# Mutating a nanobody against the galactitol utilization operon repressor

The target is the galactitol utilization operon repressor of Enterobacteriaceae, and the sequence used may cover only one of its domains. The binding site lies on a largely helical surface near the N terminus, where nonpolar side chains sit among polar and charged ones.

Target sequence: MNSFERRNKIVDLINTQGSVLVMDLSNTFGISEVTIRADLRLLEEKGLVTRFHGGAAKPGSHLAEGDNQEVILEDRYQLASDPKKRIAQAGCGNG

Starting nanobody sequence: DVQLVESGGGLVQAGGSLRVSCAASGRTDDIKDMGWFRQAPGKEREFVAAIILIVDVTYYADSVKGRFTISRDSAKNTVYLQMNSLKPEDTAVYYCAASLRLLLGAIRTAPGYKYWGQGTQVTVSS

All structures and outcomes here come from computational prediction, with no assay behind any of them. Residues are numbered sequentially along each chain, not by an antibody scheme.

In the starting model, all three complementarity-determining regions (CDRs) of the binder meet the target. Lys32 in CDR1 rests against target Thr16. In CDR2, Ile54 packs against target Leu13 and Thr16, Val55 lies against Lys9 and Leu13 with a backbone hydrogen bond to Lys9, and Tyr59 contacts Thr28 and hydrogen-bonds to its backbone. In CDR3, Leu102 covers target Leu13, Thr16 and Gln17, while Leu104 sits against Asp24.

Each candidate is made from the incumbent, the best design so far, and compared with it. Mutations always refer to the binder.

## L104N

The L104N candidate is predicted to bind much worse than the starting design. Leu104 packs against target Asp24, whereas the asparagine variant has no reliable binding pose. An amide could in principle hydrogen-bond to aspartate, but the result suggests that leucine's nonpolar bulk is more useful here.

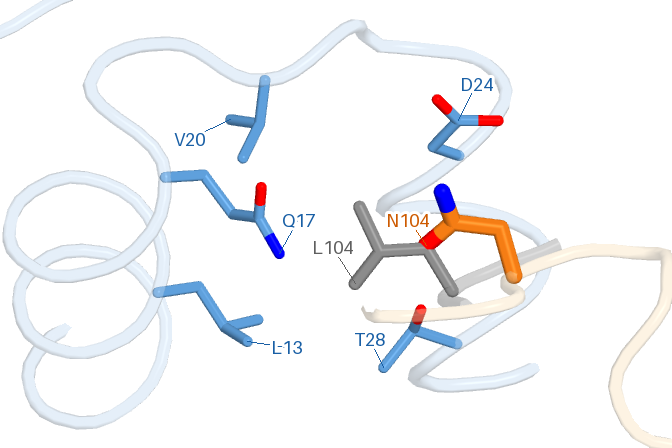
L104N near target Gln17, Val20 and Asp24, with the old side chain in gray, the new one in orange and target residues in blue. Dashes in these pictures mark polar contacts in a single prediction; the description keeps to bonds found in a majority of the models.

## L102F

L102F is strongly disfavored by the calculation. Leu102 lies across target Leu13, Thr16 and Gln17, and with phenylalanine in its place the complex cannot be modelled with confidence. Both side chains are hydrophobic, so the likely problem is the size or flatness of the ring.

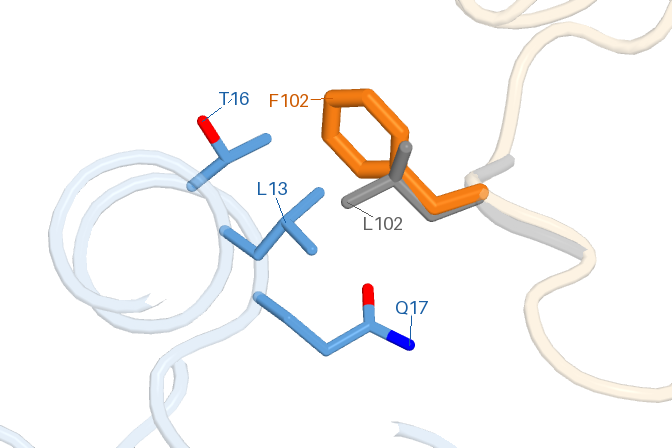
L102F beside target Leu13, Thr16 and Gln17.

## I54Y, L104Q and G105N

Together, I54Y, L104Q and G105N give a candidate predicted to bind far worse. In the incumbent, Ile54 contacts target Leu13 and Thr16, Leu104 contacts Asp24, and Gly105 grazes Asp24 and Asn27. No dependable pose emerges for the candidate. A large ring in CDR2 and new amides in CDR3 could each disturb the fit, and their effects cannot be separated.

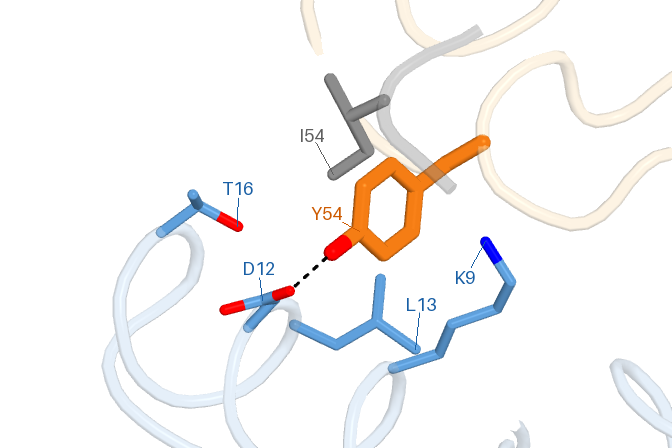
I54Y with target Lys9, Asp12, Leu13 and Thr16.

## I54V

The I54V candidate is predicted to bind better and becomes the incumbent. Where Ile54 packs against target Leu13 and Thr16, Val54 only brushes them, so added contact does not explain the gain. Valine keeps the β-branched, nonpolar character with one carbon fewer, which may let the surrounding loop settle more easily.

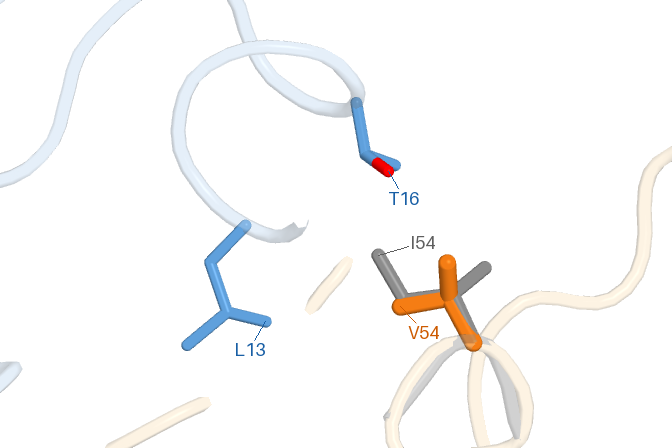
I54V next to target Leu13 and Thr16.

## R101E, L102I and R108T

The calculation strongly disfavors the combination of R101E, L102I and R108T. Neither arginine has a steady target contact in the incumbent, while Leu102 sits on target Leu13, Thr16 and Gln17. The candidate has no trustworthy pose. Reshaping residue 102 is the most direct change to the interface, although the loss of positive charge from CDR3 may also matter.

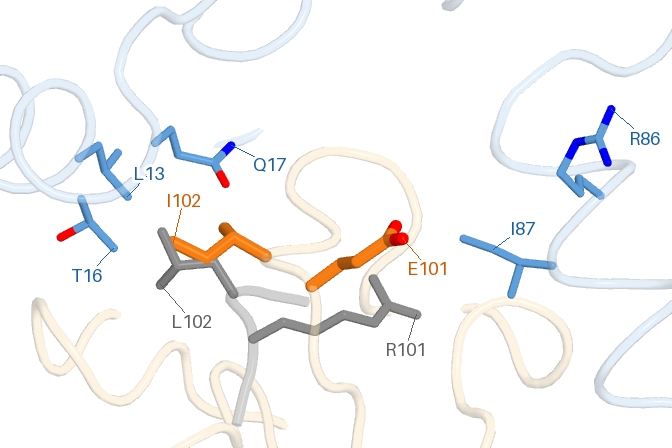
L102I and R101E with target Leu13, Thr16, Gln17, Arg86 and Ile87.

## L104F, G105F and A106V

With L104F, G105F and A106V, predicted binding is about unchanged, and the incumbent stays. The pose shifts, and Phe104 keeps the contact with target Asp24 while also reaching Gln17. Gly105 grazes target Asp24, Asn27 and Thr28, and Phe105 likewise makes only light contact, with Asp24, Asn27, Leu73 and Tyr77. Residue 106 has no steady partner before or after. This part of CDR3 appears able to accept nonpolar bulk, at least in this combination.

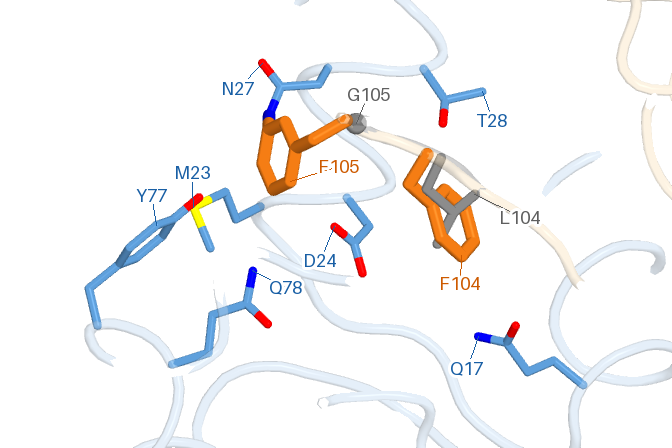
L104F and G105F near target Gln17, Asp24, Asn27 and Tyr77.

## V55T, Y59F and G105A

The candidate carrying V55T, Y59F and G105A is predicted to bind much worse, and its placement on the target is uncertain. V55T puts a hydroxyl where valine packs against target Lys9 and Leu13. Y59F removes the hydroxyl that probably supplies the hydrogen bond to the backbone of target Thr28, and G105A adds a methyl group near Asp24 and Asn27. Either CDR2 mutation is a plausible cause, but neither is isolated.

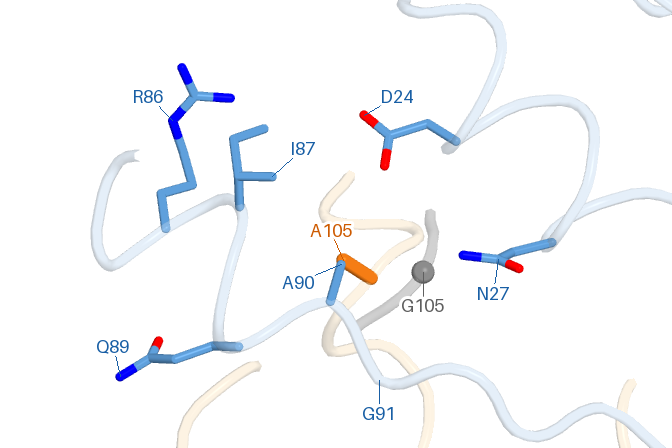
G105A with target Asp24, Asn27, Arg86 and Ile87.

## L102I

On its own, L102I is heavily disfavored by the calculation. Ile102 still packs against target Leu13, Thr16 and Gln17. The model even gains packing between binder Ile52 and target Leu13, and a hydrogen bond from binder Tyr59 to target Thr28, so the contacts do not account for the loss. Isoleucine branches closer to the backbone than leucine, which may compromise the fit or the loop conformation. This mutation could be enough to explain the earlier result with R101E and R108T.

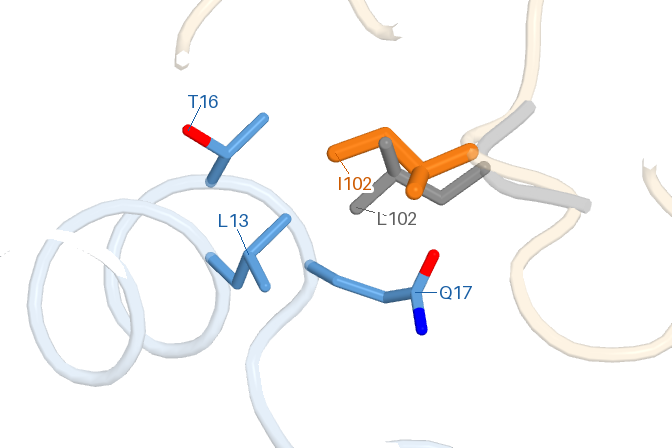
L102I against target Leu13, Thr16 and Gln17.

## V54P, G105S and T109I

Combining V54P, G105S and T109I leads to far worse predicted binding. In the incumbent, Val54 lightly touches target Leu13 and Thr16, Gly105 skims Asp24, Asn27 and Thr28, and Thr109 has no steady contact. The candidate yields no convincing complex. Since none of these residues packs firmly, altered loop conformation is a reasonable guess, as introducing proline and replacing glycine both restrict the backbone.

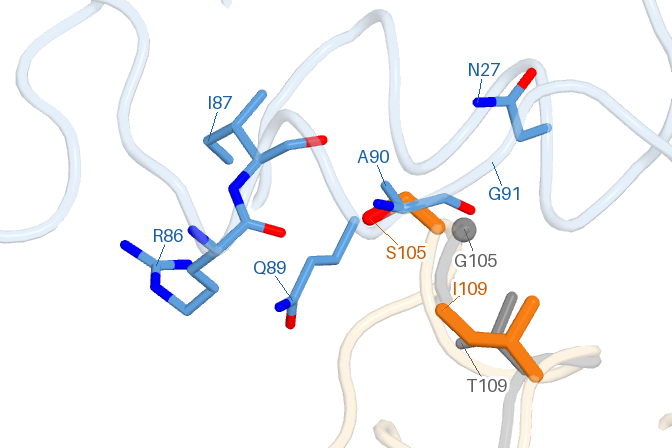
G105S and T109I with target Asn27, Arg86, Ile87 and Gln89.

## L102S

L102S is predicted to bind far worse. Serine is too short and polar to reproduce leucine's coverage of target Leu13, Thr16 and Gln17, and no reliable pose remains. Taken with the phenylalanine and isoleucine variants, this suggests that the position depends on both nonpolar surface and a particular shape.

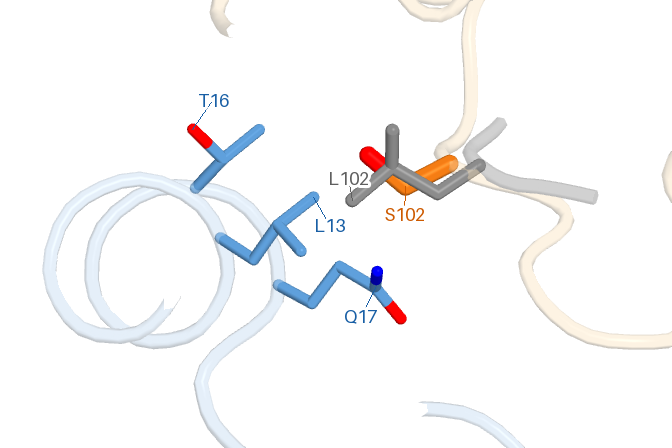
L102S facing target Leu13, Thr16 and Gln17.

## Y59V, L102G and L104E

The set Y59V, L102G and L104E is strongly disfavored, and the model cannot place the candidate with confidence. Valine lacks the reach and hydroxyl that Tyr59 offers target Thr28, and glycine leaves no side chain to cover Leu13, Thr16 and Gln17. Glutamate at 104 would bring a negative charge close to target Asp24. Any of these could be costly.

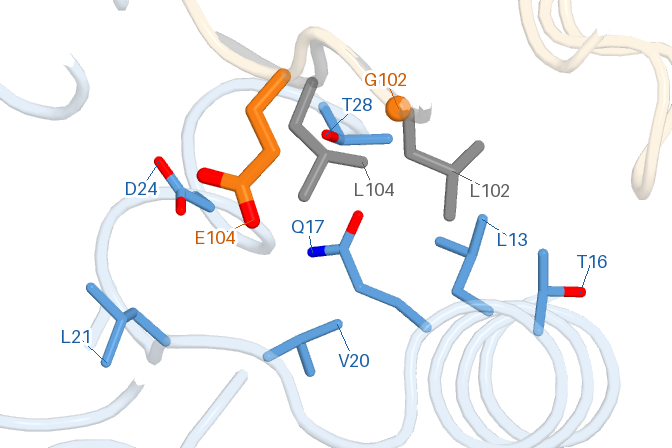
L104E and L102G with target Leu13, Thr16, Gln17 and Asp24.

## K32T, L102H and L104K

For K32T, L102H and L104K together, the prediction is much worse binding. The mutations shorten the side chain that meets target Thr16, put a polar ring over Leu13, Thr16 and Gln17, and offer Asp24 a positive charge. No credible pose results. A salt bridge from Lys104 is conceivable, but its value cannot be judged alongside a change at the sensitive position 102.

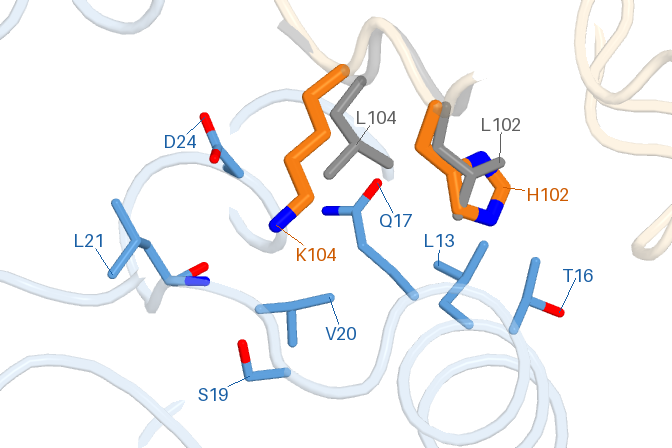
L102H and L104K near target Leu13, Thr16, Gln17 and Asp24.

## A106G

A106G leaves predicted binding essentially level with the incumbent and is not retained. The pose shifts, but neither alanine nor glycine makes steady contact with the target. The methyl group at this CDR3 position therefore seems to contribute little.

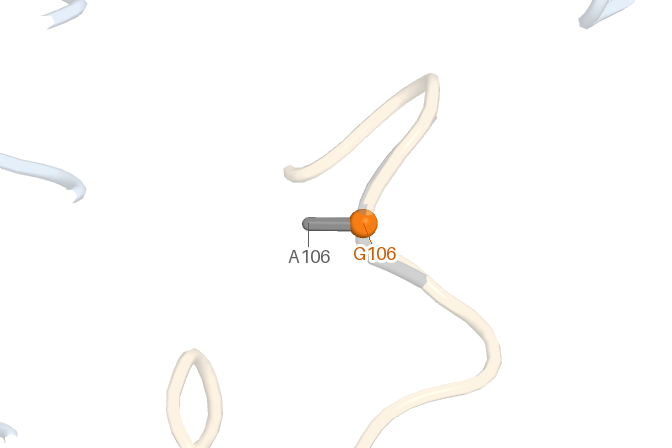
A106G, with no target residue close enough to be drawn.

## V57L, G105L and A106I

The candidate with V57L, G105L and A106I is favored by the calculation, and all three mutations pass into the new incumbent. In a shifted pose, Leu57 in CDR2 keeps valine's contact with target Lys9 and extends to Phe29. Leu105 packs against target Met23, Asp24 and Asn27, where glycine only grazed the surface. Ile106 has no steady target contact.

The leucines plausibly help by reaching the nonpolar side chains of target Phe29 and Met23, although the gain cannot be assigned to any one mutation.

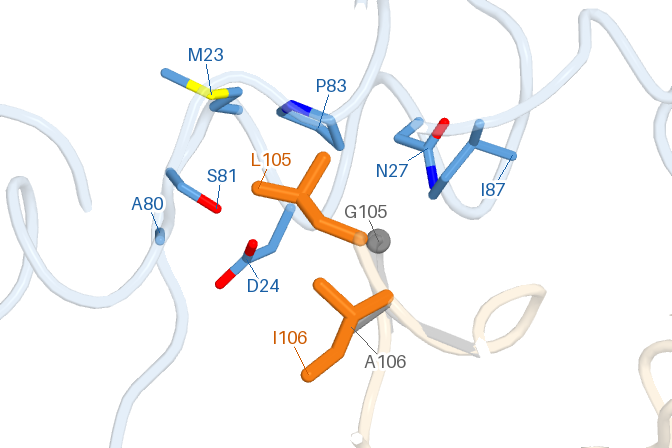
G105L and A106I with target Met23, Asp24, Asn27 and Ile87.

## V54P

Made alone, V54P is predicted to bind much worse. Val54 now lightly touches target Asp12, Leu13 and Thr16, and the proline variant has no dependable pose. So little packing is at stake that a backbone effect seems likely. Proline lacks an amide hydrogen and constrains the chain directly beside binder Val55, whose backbone hydrogen-bonds to target Lys9.

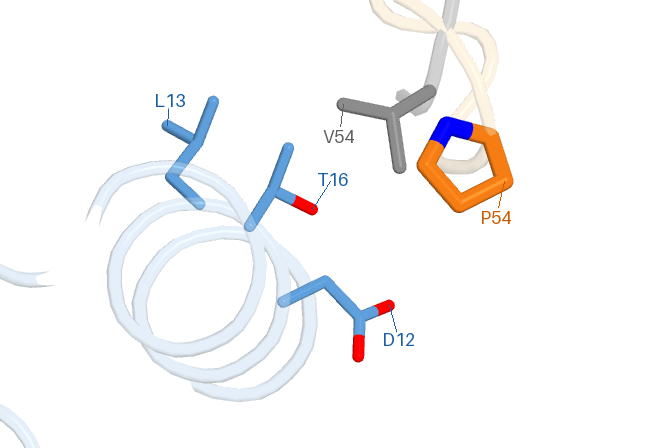
V54P beside target Asp12, Leu13 and Thr16.

## L102T

The calculation disfavors L102T by a wide margin. In this incumbent, Leu102 adds a backbone hydrogen bond to target Gln17 to its packing on Leu13, Thr16 and Gln17. With threonine, the binding mode becomes uncertain. Threonine is polar like serine and β-branched like isoleucine, so the result fits a preference for leucine's shape and hydrophobicity.

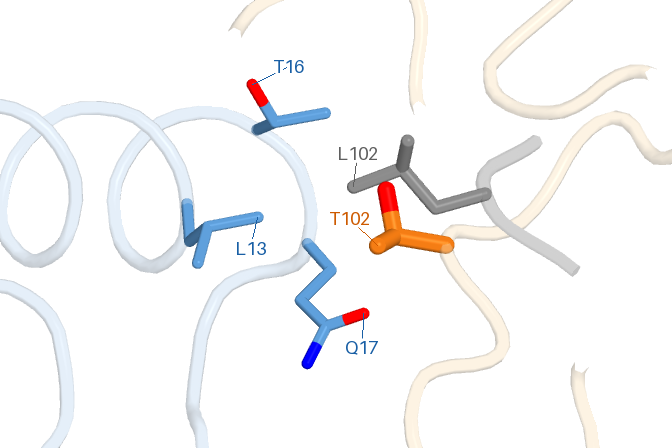
L102T with target Leu13, Thr16 and Gln17.

## L57M

L57M is predicted to bind about as well as the incumbent, which keeps its leucine. Met57 preserves the packing on target Lys9 and Phe29 and also reaches Met1 and Thr28, while binder Ile106 gains a contact with target Arg76. The broader contact brings no clear benefit, perhaps because a flexible methionine costs more to hold in place.

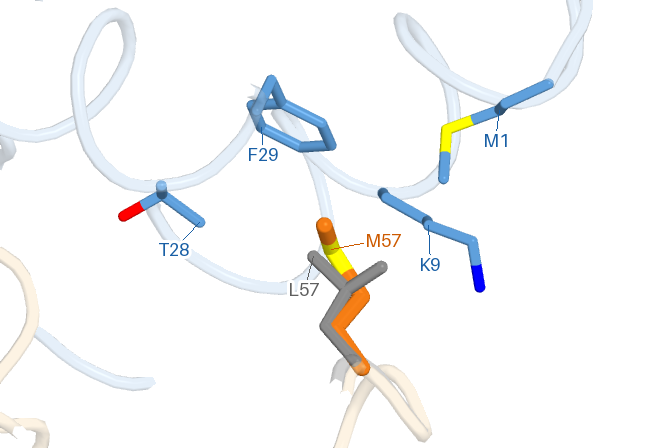
L57M among target Met1, Lys9, Thr28 and Phe29.

## I52V, T58S and L105F

Introducing I52V, T58S and L105F gives a candidate predicted to bind far worse. The pose shifts, and Phe105 packs against target Asp24 and Asn27 without leucine's contact to Met23. In CDR2, Val52 still brushes target Leu13 but loses the light touch of Ile52 on Thr28, and residue 58 has no steady contact in either form. The loss of Met23 may contribute, but so may the CDR2 mutations, especially as Phe105 was tolerated in an earlier combination.

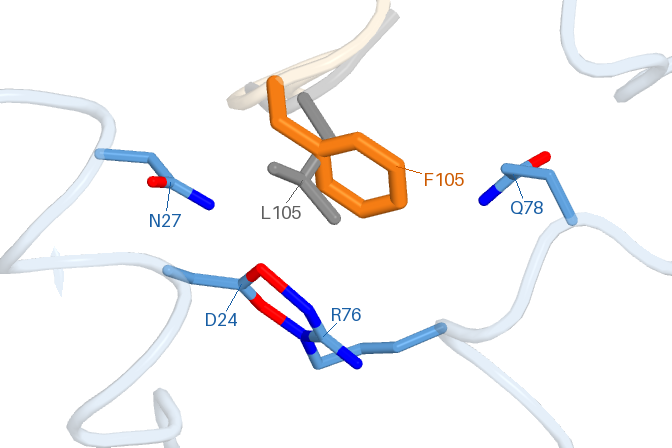
L105F near target Asp24, Asn27, Arg76 and Gln78.

## R101N, L105Y and R108L

R101N, L105Y and R108L are together strongly disfavored by the calculation. Tyr105 retains target Asp24 but loses Met23 and Asn27. The faint contacts of Arg101 with target Gln17 and Arg108 with target Asn27 also disappear. As the pose shifts, binder Leu102 stops packing against target Leu13, which suggests that mutations elsewhere in CDR3 can unseat this sensitive residue.

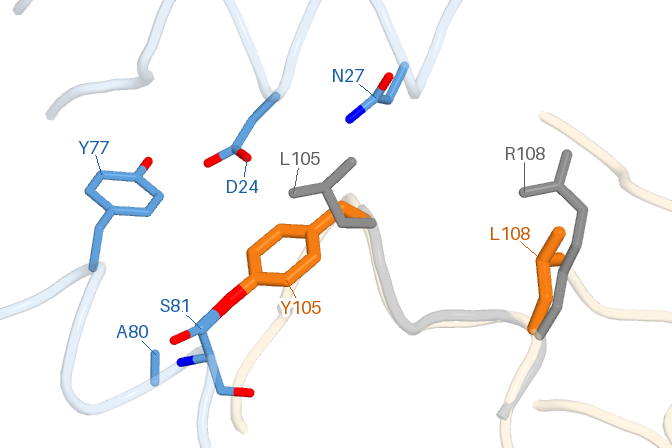
L105Y and R108L with target Asp24, Asn27, Tyr77 and Ala80.

## The final design

The best design overall carries I54V, V57L, G105L and A106I. It is predicted to bind far better than the starting nanobody, and its interface is modelled with confidence.

Final sequence: DVQLVESGGGLVQAGGSLRVSCAASGRTDDIKDMGWFRQAPGKEREFVAAIILVVDLTYYADSVKGRFTISRDSAKNTVYLQMNSLKPEDTAVYYCAASLRLLLLIIRTAPGYKYWGQGTQVTVSS

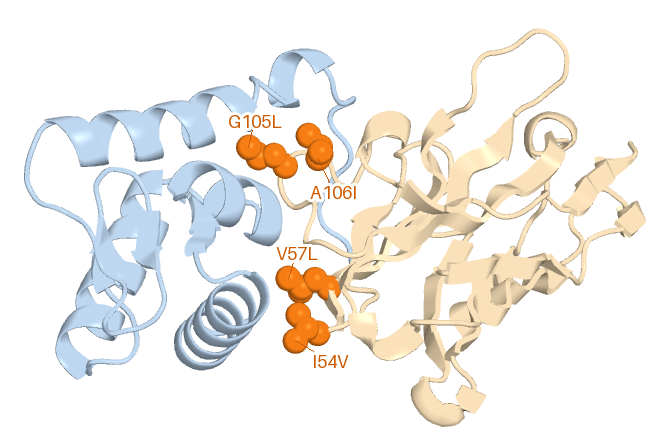
The final complex, with the target in pale blue, the binder in pale orange and the side chains that differ from the start as orange spheres.

## What the predictions favor against this target

The predictions favor mostly aliphatic side chains laid along the target surface from Lys9 to Phe29. The clearest requirement is leucine at binder position 102, covering target Leu13, Thr16 and Gln17 with a backbone hydrogen bond to Gln17. Every replacement tried is strongly disfavored, even isoleucine.

Further along CDR3, position 104 appears to need nonpolar bulk against target Asp24. Leucine suits it, phenylalanine is tolerated in one combination, and asparagine is disfavored. Leu105 belongs to the best design and reaches target Met23, Asp24 and Asn27, while aromatic replacements miss Met23 in the candidates tested. Position 106 appears permissive.

In CDR2, valine is favored over isoleucine at 54, and leucine or methionine at 57 spans target Lys9 and Phe29. Val55 and Tyr59 supply packing and hydrogen bonds at target Lys9 and Thr28, and Lys32 in CDR1 rests on Thr16. These three are sensible to keep, although none is mutated alone.

The calculation argues against proline at 54, any substitution at 102 and, less conclusively, polar or charged residues at 104. It also shows that a wider set of contacts does not by itself improve predicted binding.